Student: The target is a bacterial deoxycytidine triphosphate deaminase: MKTRTDYNLRQIPGLPGFDKKGIRTISIPRVEQISTNSLKVEKVELSEEYTRIDIIHYADPKYISGGWVHVRPETFIRASGSTQRLGLLNVINVPIARTKHYYRHVNDRIAFSLFFPALPKNVKSIDMIEKLNGGENYFNIYGIRTRDIDNGPMQLSFLSFN

The starting minibinder is: SYSDEKIEEIAKEAVEKLEELDIKNMVIMKIKGTPIEIVIRKIGNQIEVTVWGLNLEDQLKLAYYFNKHLKKNGGKYKGVLEVTQSQ

The two are predicted to dock like this:
């Protein structure tokens, strides 16, 4: 089981401590482009107070111990196509640069959460950008689909590469 | 639900799309005239296939045909596609 910091959302400044019915959740959203092979978006939460993105990061198999991960504090979101940037407010279970979480094994992973200011709940898609034009060394995810369409059961299936 | 022939056609196309992962980290298949979308991507040391627009029965058929055609393909990607329920 992945370890995460057990911060209660009610204890995070500026976040509502209740009313889950006021929160719209999109599990395993479709994405249009992702800069790296190391990230998966598990969930997006949209509320009137915040935008939360839950991410799994996978150790990089080209490093003998799996490499490391952190998030840059300059990370922002925007509604796709907008010029308005909403900056990173807080994180759960991942270090912010200059601190690093070092993996011990190439098969390791970590689940973490990023919090941003609220976006309108009717937003169609979101970009999450660590560094514009940064390429595959940065956590850039474009076109995270957030409007409710095609909400049938989602299958997550794996093909192991050997 | 869809016919077996339709699901098998989709599975064959998905297996063929694996070759694109040599130069891309993600492939999106949108099946014309349907709500079906399939995303095939590298994640860490694995390939993940995510499907929208199919019920559980059709997902099981898709996995069966995908595995059948993957075995026949003889390409460099090896393994077994299994249905995993999202939570």
């Amino acid at each position: 089981m992945k370890t995460r910091t057990d911060y209660n959302l009610r204890q995070i400044p500026g976040l509502p401590g209740f009313d889950k019915k006021g929160i719209r959740t999109i599990s395993i959203p479709r994405v249009e482009q992702i800069s790296t092979n190391s990230l998966k978006v598990e969930k997006v939460e949209l509320s009137e107070e915040y935008t939360r993105i839950d991410i799994i990061h996978y150790a990089d198999p080209k490093y003998i111990s799996g490499g490391w991960v952190h998030v840059r504090p300059e990370t922002f979101i925007r509604a796709s196509g907008s010029t308005q940037r909403l900056g990173l407010l807080n994180v759960i279970n991942v270090p912010i640069a200059r601190t690093k979480h070092y993996y011990r094994h190439v098969n390791d992973r970590i689940a973490f959460s990023l919090f941003f200011p609220a976006l309108p709940k009717n937003v169609k898609s979101i970009d999450m950008i660590e560094k514009l034009n940064g390429g595959e060394n940065y956590f850039n995810i474009y076109g995270i689909r957030t409007r409710d369409i095609d909400n049938g059961p989602m299958q997550l299936s794996f093909l192991s590469f050997n | 639900s869809y016919s077996d022939e339709k699901i098998e056609e989709i599975a064959k196309e998905a297996v063929e799309k694996l070759e694109e992962l040599d130069i891309k980290n993600m492939v999106i298949m949108k099946i014309k005239g349907t709500p079906i979308e399939i995303v095939i991507r590298k994640i860490g040391n694995q390939i993940e296939v995510t499907v929208w627009g199919l019920n559980l029965e059709d997902q099981l058929k898709l996995a069966y045909y995908f595995n059948k055609h993957l075995k026949k393909n003889g390409g460099k990607y090896k393994g077994v596609l299994e249905v995993t329920q999202s939570q």

Tutor: Every structure and binding outcome here is a computer prediction, not a measurement.

Student: What does M26R/E48Y do to the binder?

Tutor: It is predicted to impair binding. Binder M26 lies against target V31, E32 and Q33, while E48 forms a salt bridge with target K40. Tyrosine gives up that charge pairing, but the mutant has no reliable placement, and either edit could be responsible. The starting sequence remains the working design.

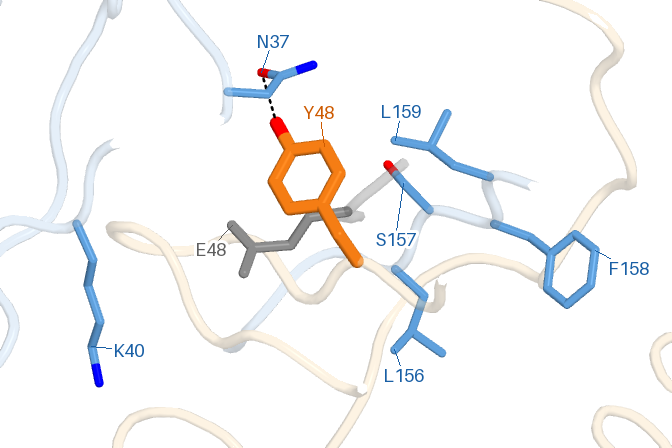
E48Y near target K40 and F158, with the old side chain gray, the new one orange and target residues blue. In every panel, a dashed line is a polar contact in that particular model; a bond that most other predictions lack is treated as absent in the text.

Student: And W52Y, on the third strand?

Tutor: This edit is predicted to improve binding, so it enters the working design. Tryptophan rests against target R30 and M154. Tyrosine keeps the R30 contact and adds a hydrogen bond to the target's I28 backbone. A smaller ring with a hydroxyl seems to suit this loop, even though some contacts elsewhere disappear.

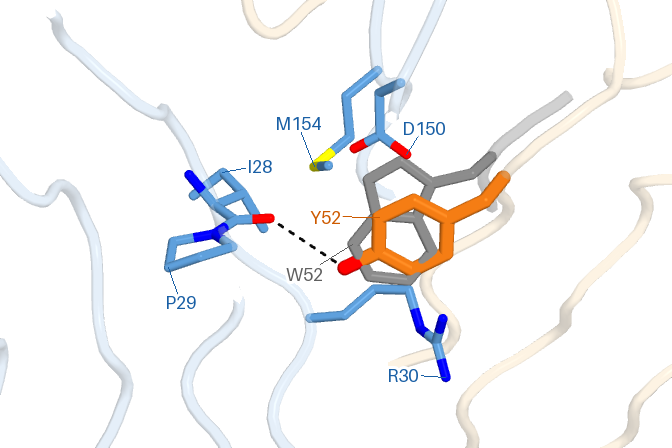
W52Y with target I28, P29, R30, D150 and M154.

Student: What about G79E?

Tutor: Predicted binding is severely impaired, and the complex has no dependable arrangement. G79 sits in a binder loop without lasting target contact, so contacts don't explain this. The loop may need glycine's backbone freedom.

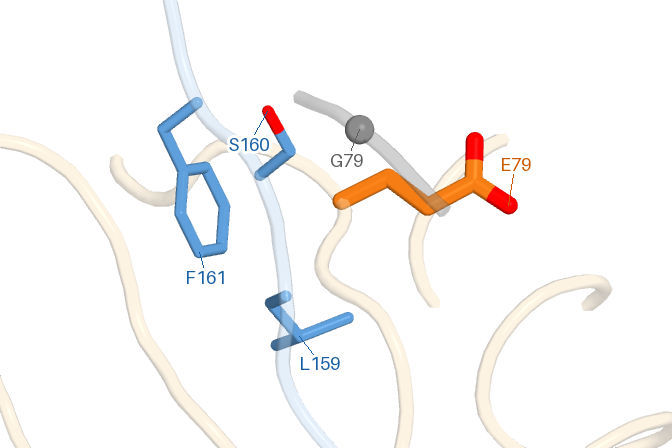
G79E, overlaid on the earlier pose, near target L159, S160 and F161.

Student: How does E82H fare?

Tutor: It is predicted to impair binding greatly. E82, on the binder's fourth strand, only grazes target L156 and S157. With histidine, the binder's placement becomes uncertain, which such light contacts do little to explain.

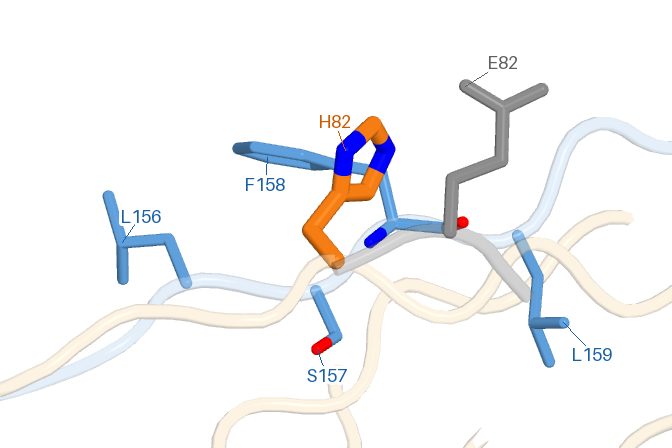
E82H, overlaid on the earlier pose, beside target L156 through L159.

Student: Suppose we combine E48Y/Q59N?

Tutor: The pair is predicted to impair binding sharply, leaving no trustworthy docking. Binder Q59, on the second helix, has no consistent target contact at this stage. The loss of E48's salt bridge to target K40 is a plausible cause, though the edits aren't separated.

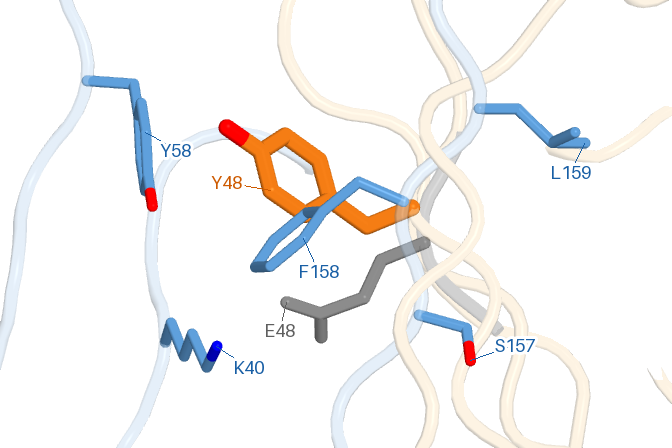
E48Y, overlaid on the earlier pose, near target K40, Y58 and F158.

Student: What happens with K30Y/E82I?

Tutor: Binding is predicted to be heavily impaired, with the geometry unresolved. Binder K30 sits near target R30, so a neutral tyrosine might relieve repulsion. Any benefit could be masked by replacing E82, whose contacts are faint, with isoleucine. The two effects can't be told apart.

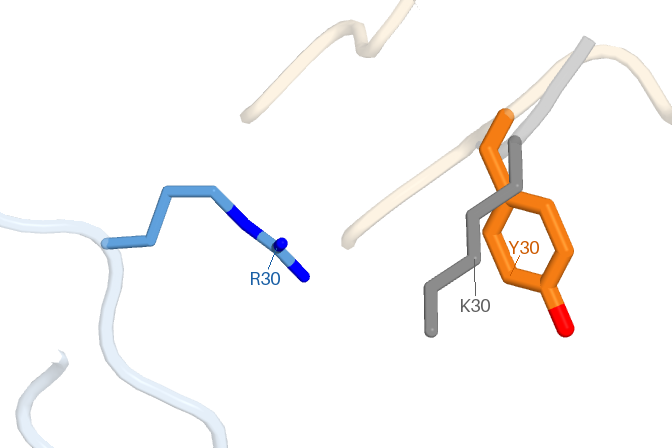
K30Y, overlaid on the earlier pose, beside target R30.

Student: And I43T, on the second strand?

Tutor: That is predicted to impair binding badly. Binder I43 nestles against target K40 and Y58, and the threonine mutant finds no convincing fit. Lysine's carbon chain and tyrosine's ring probably need a larger, less polar partner.

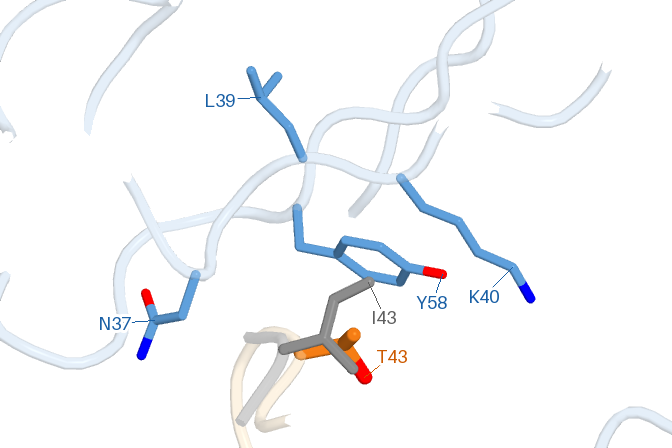
I43T with target N37, L39, K40 and Y58.

Student: What about E48D/E82N?

Tutor: Together they are predicted to impair binding severely, and the binder's position is unclear. Aspartate keeps E48's charge but may be too short to reach target K40. Asparagine also removes the charge at binder position 82, so reach is only one possible explanation.

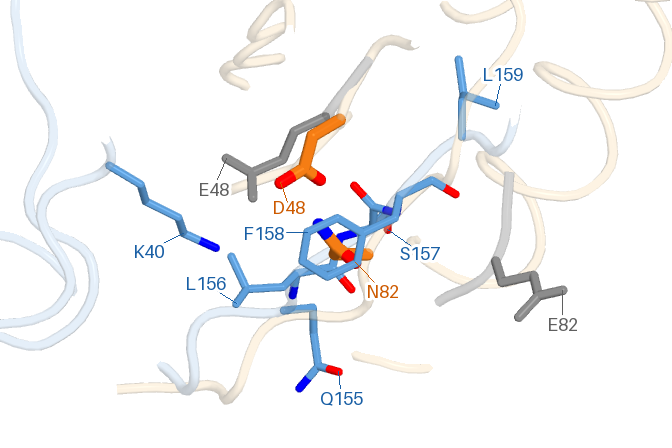
E48D/E82N, overlaid on the earlier pose, near target K40 and Q155 through L159.

Student: How about N67E/Q85L?

Tutor: This mutant is predicted to improve binding greatly and becomes the working design. Neither original residue holds a target contact, nor does the new E67 on the second helix. L85, in the binder's tail, now leans on target M154. Binder V51 also meets M154, while V39 reaches target R30 and T50 hydrogen-bonds to target Q155. Covering methionine with nonpolar groups is a plausible gain, but the credit belongs to the pair.

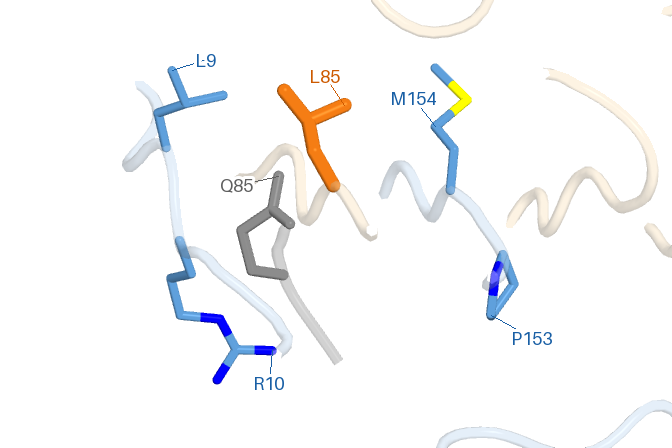
Q85L, with the old binder overlaid on the new pose, near target P153 and M154.

Student: What does V80K do?

Tutor: Binding is predicted to improve, and the working design keeps the edit. Valine in this binder loop touches target L156, whereas lysine only brushes S157 and F158. New contacts appear elsewhere: binder I28 with target E32, Q46 with target F158, and Y52 with target D150. The benefit may be indirect, through how the binder sits.

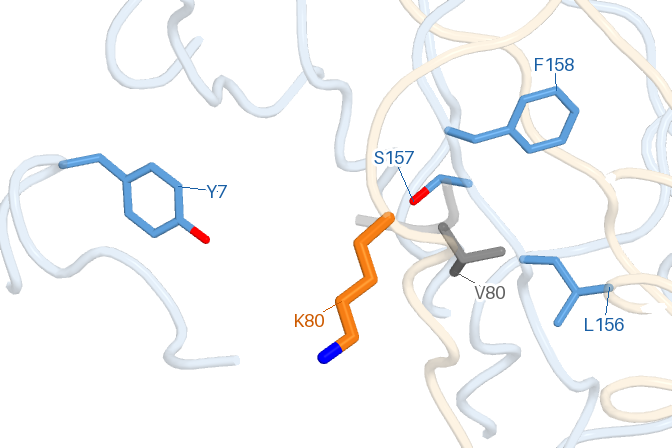
V80K with target Y7, L156, S157 and F158.

Student: And Y77F, in the same loop?

Tutor: Predicted binding is essentially unchanged. Phenylalanine keeps the contact with target F158 and loses the one with S160, suggesting that the hydroxyl is dispensable. The working design retains Y77.

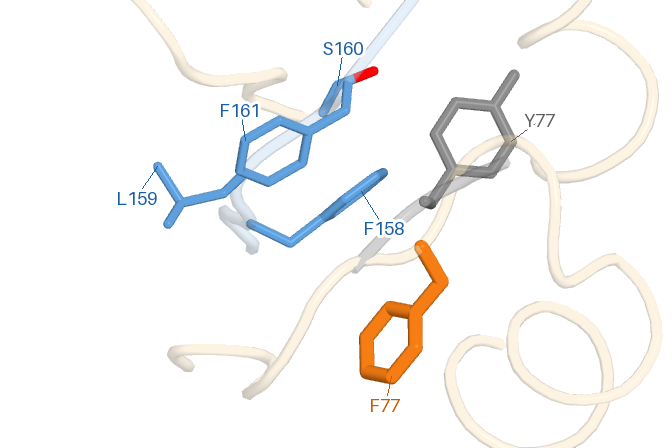
Y77F beside target F158 through F161.

Student: What about L81T?

Tutor: It is predicted to impair binding. Binder L81 presses against target F158, while threonine touches L156 instead. Binder Y52 also loses its hydrogen bond to the target's R30 backbone. The phenyl ring probably prefers leucine's longer, greasier side chain.

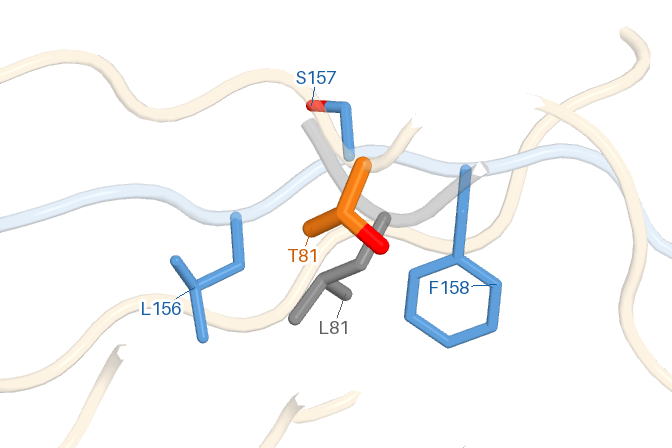
L81T with target L156, S157 and F158.

Student: What if we make Y52W now?

Tutor: The reversal is predicted to impair binding strongly. Binder Y52 now hydrogen-bonds to the target backbone at I28, P29 and R30, and lies against P29, R30, D150 and P153. Tryptophan keeps the I28 bond and much of the packing, but loses the other bonds and the D150 contact. Binder M26 and I28 also leave target E32. Both directions of this swap suggest that tyrosine's hydroxyl and size suit the site.

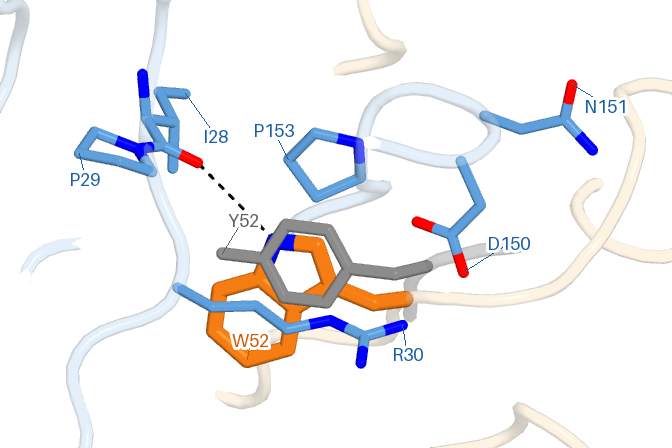
Y52W among target I28, P29, R30, D150, N151 and P153.

Student: How does I47A/E48M fare?

Tutor: A large impairment of binding is predicted, with no settled arrangement. On the third strand, binder I47 pairs its backbone with target F158 and contacts F158 and S160. E48 has its salt bridge to target K40 and a hydrogen bond to Q155. Alanine removes nonpolar bulk and methionine removes the charge, so either could be costly.

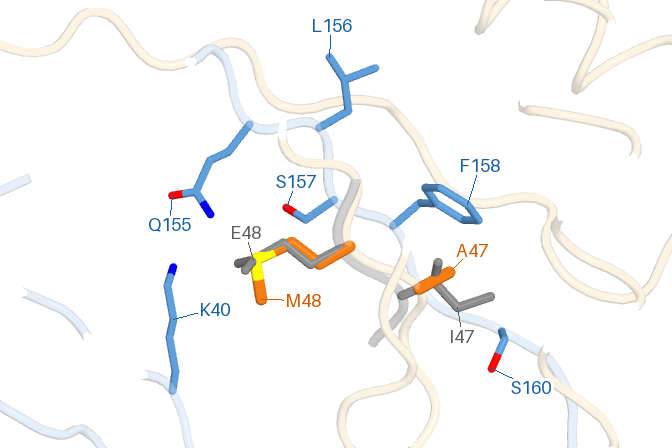
I47A/E48M, overlaid on the earlier pose, near target K40, Q155, F158 and S160.

Student: And Q46R/E82N?

Tutor: These edits are predicted to impair binding. Binder Q46 rests on target F158. Arginine keeps that contact, reaches L159 and hydrogen-bonds to S157, while N82 preserves the backbone pairing with S157. However, binder M26 loses target E32, and Y52 no longer lies against target P29. Local gains may come at a cost elsewhere, though neither edit can be singled out.

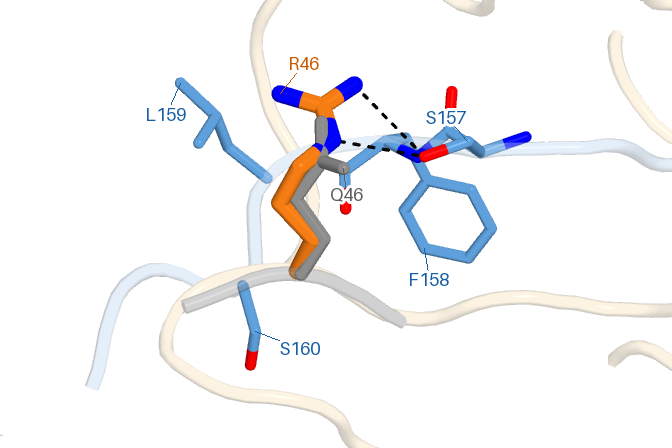
Q46R, with the old binder overlaid on the new pose, beside target S157 through S160.

Student: What does V49I do?

Tutor: It leaves predicted binding about the same. Both residues pair backbones with target L156 and touch its side chain, and isoleucine also reaches F158. The extra carbon seems to fit without helping, so V49 stays.

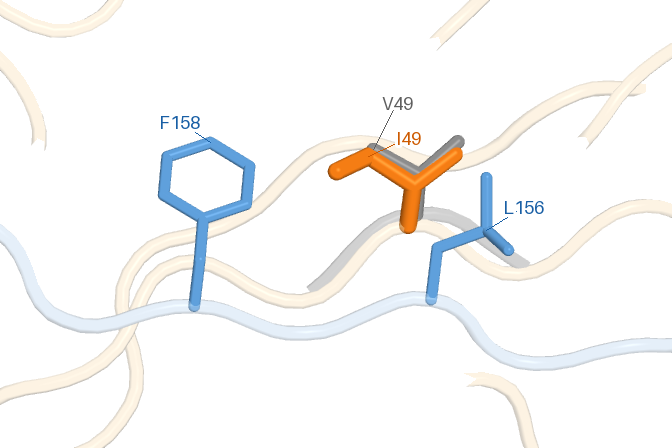
V49I with target L156 and F158.

Student: And Q46I?

Tutor: It is predicted to impair binding substantially. Glutamine lies against target F158, while isoleucine only skims Y58, S157, F158 and L159. Binder M26 and I28 lose target E32, and binder E37 loses its salt bridge to target R145. As with the arginine mutant, distant contacts suffer, so glutamine may help seat the whole binder.

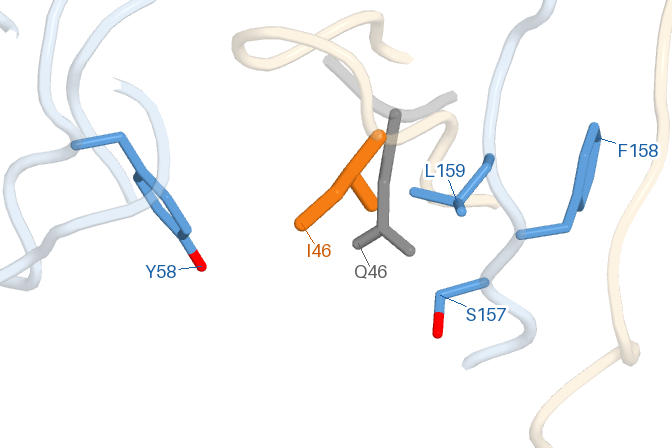
Q46I near target Y58, S157, F158 and L159.

Student: Which design comes out best overall?

Tutor: The one carrying W52Y/N67E/V80K/Q85L, which is predicted to bind far better than the start, with a confidently modelled interface: SYSDEKIEEIAKEAVEKLEELDIKNMVIMKIKGTPIEIVIRKIGNQIEVTVYGLNLEDQLKLAYYFEKHLKKNGGKYKGKLEVTLSQ

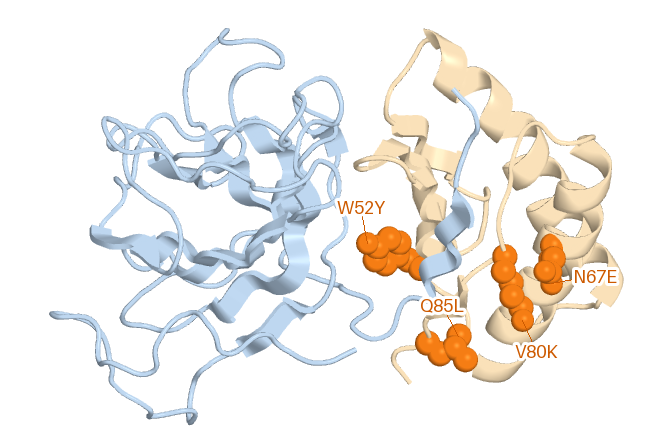
The final complex, with the target pale blue, the binder pale orange and side chains that differ from the start as orange spheres.

Student: So what does this target want from a binder?

Tutor: The predictions favor backbone pairing along both sides of the target's M154 to F158 stretch, through binder I47, V49 and V51 on one side and E82 and T84 on the other. They favor nonpolar cover too: binder V51, L62 and L85 around target M154, and I47, F66, L81 and an aromatic residue at 77 around target F158.

Around that core, they favor a binder tyrosine at 52 for the target's I28 to R30 backbone, isoleucine at 43 against target K40 and Y58, and glutamine at 46. Binder E37 pairs with target R30 and R145, and E48 with target K40. Every mutant replacing E48 is predicted to bind less well, although each carries another edit. Lysine at 80 is favored, as is E67 together with L85.

They argue against threonine at binder positions 43 or 81, tryptophan at 52, isoleucine at 46, and disturbing G79 or E82. An added contact alone is no guarantee of better predicted binding.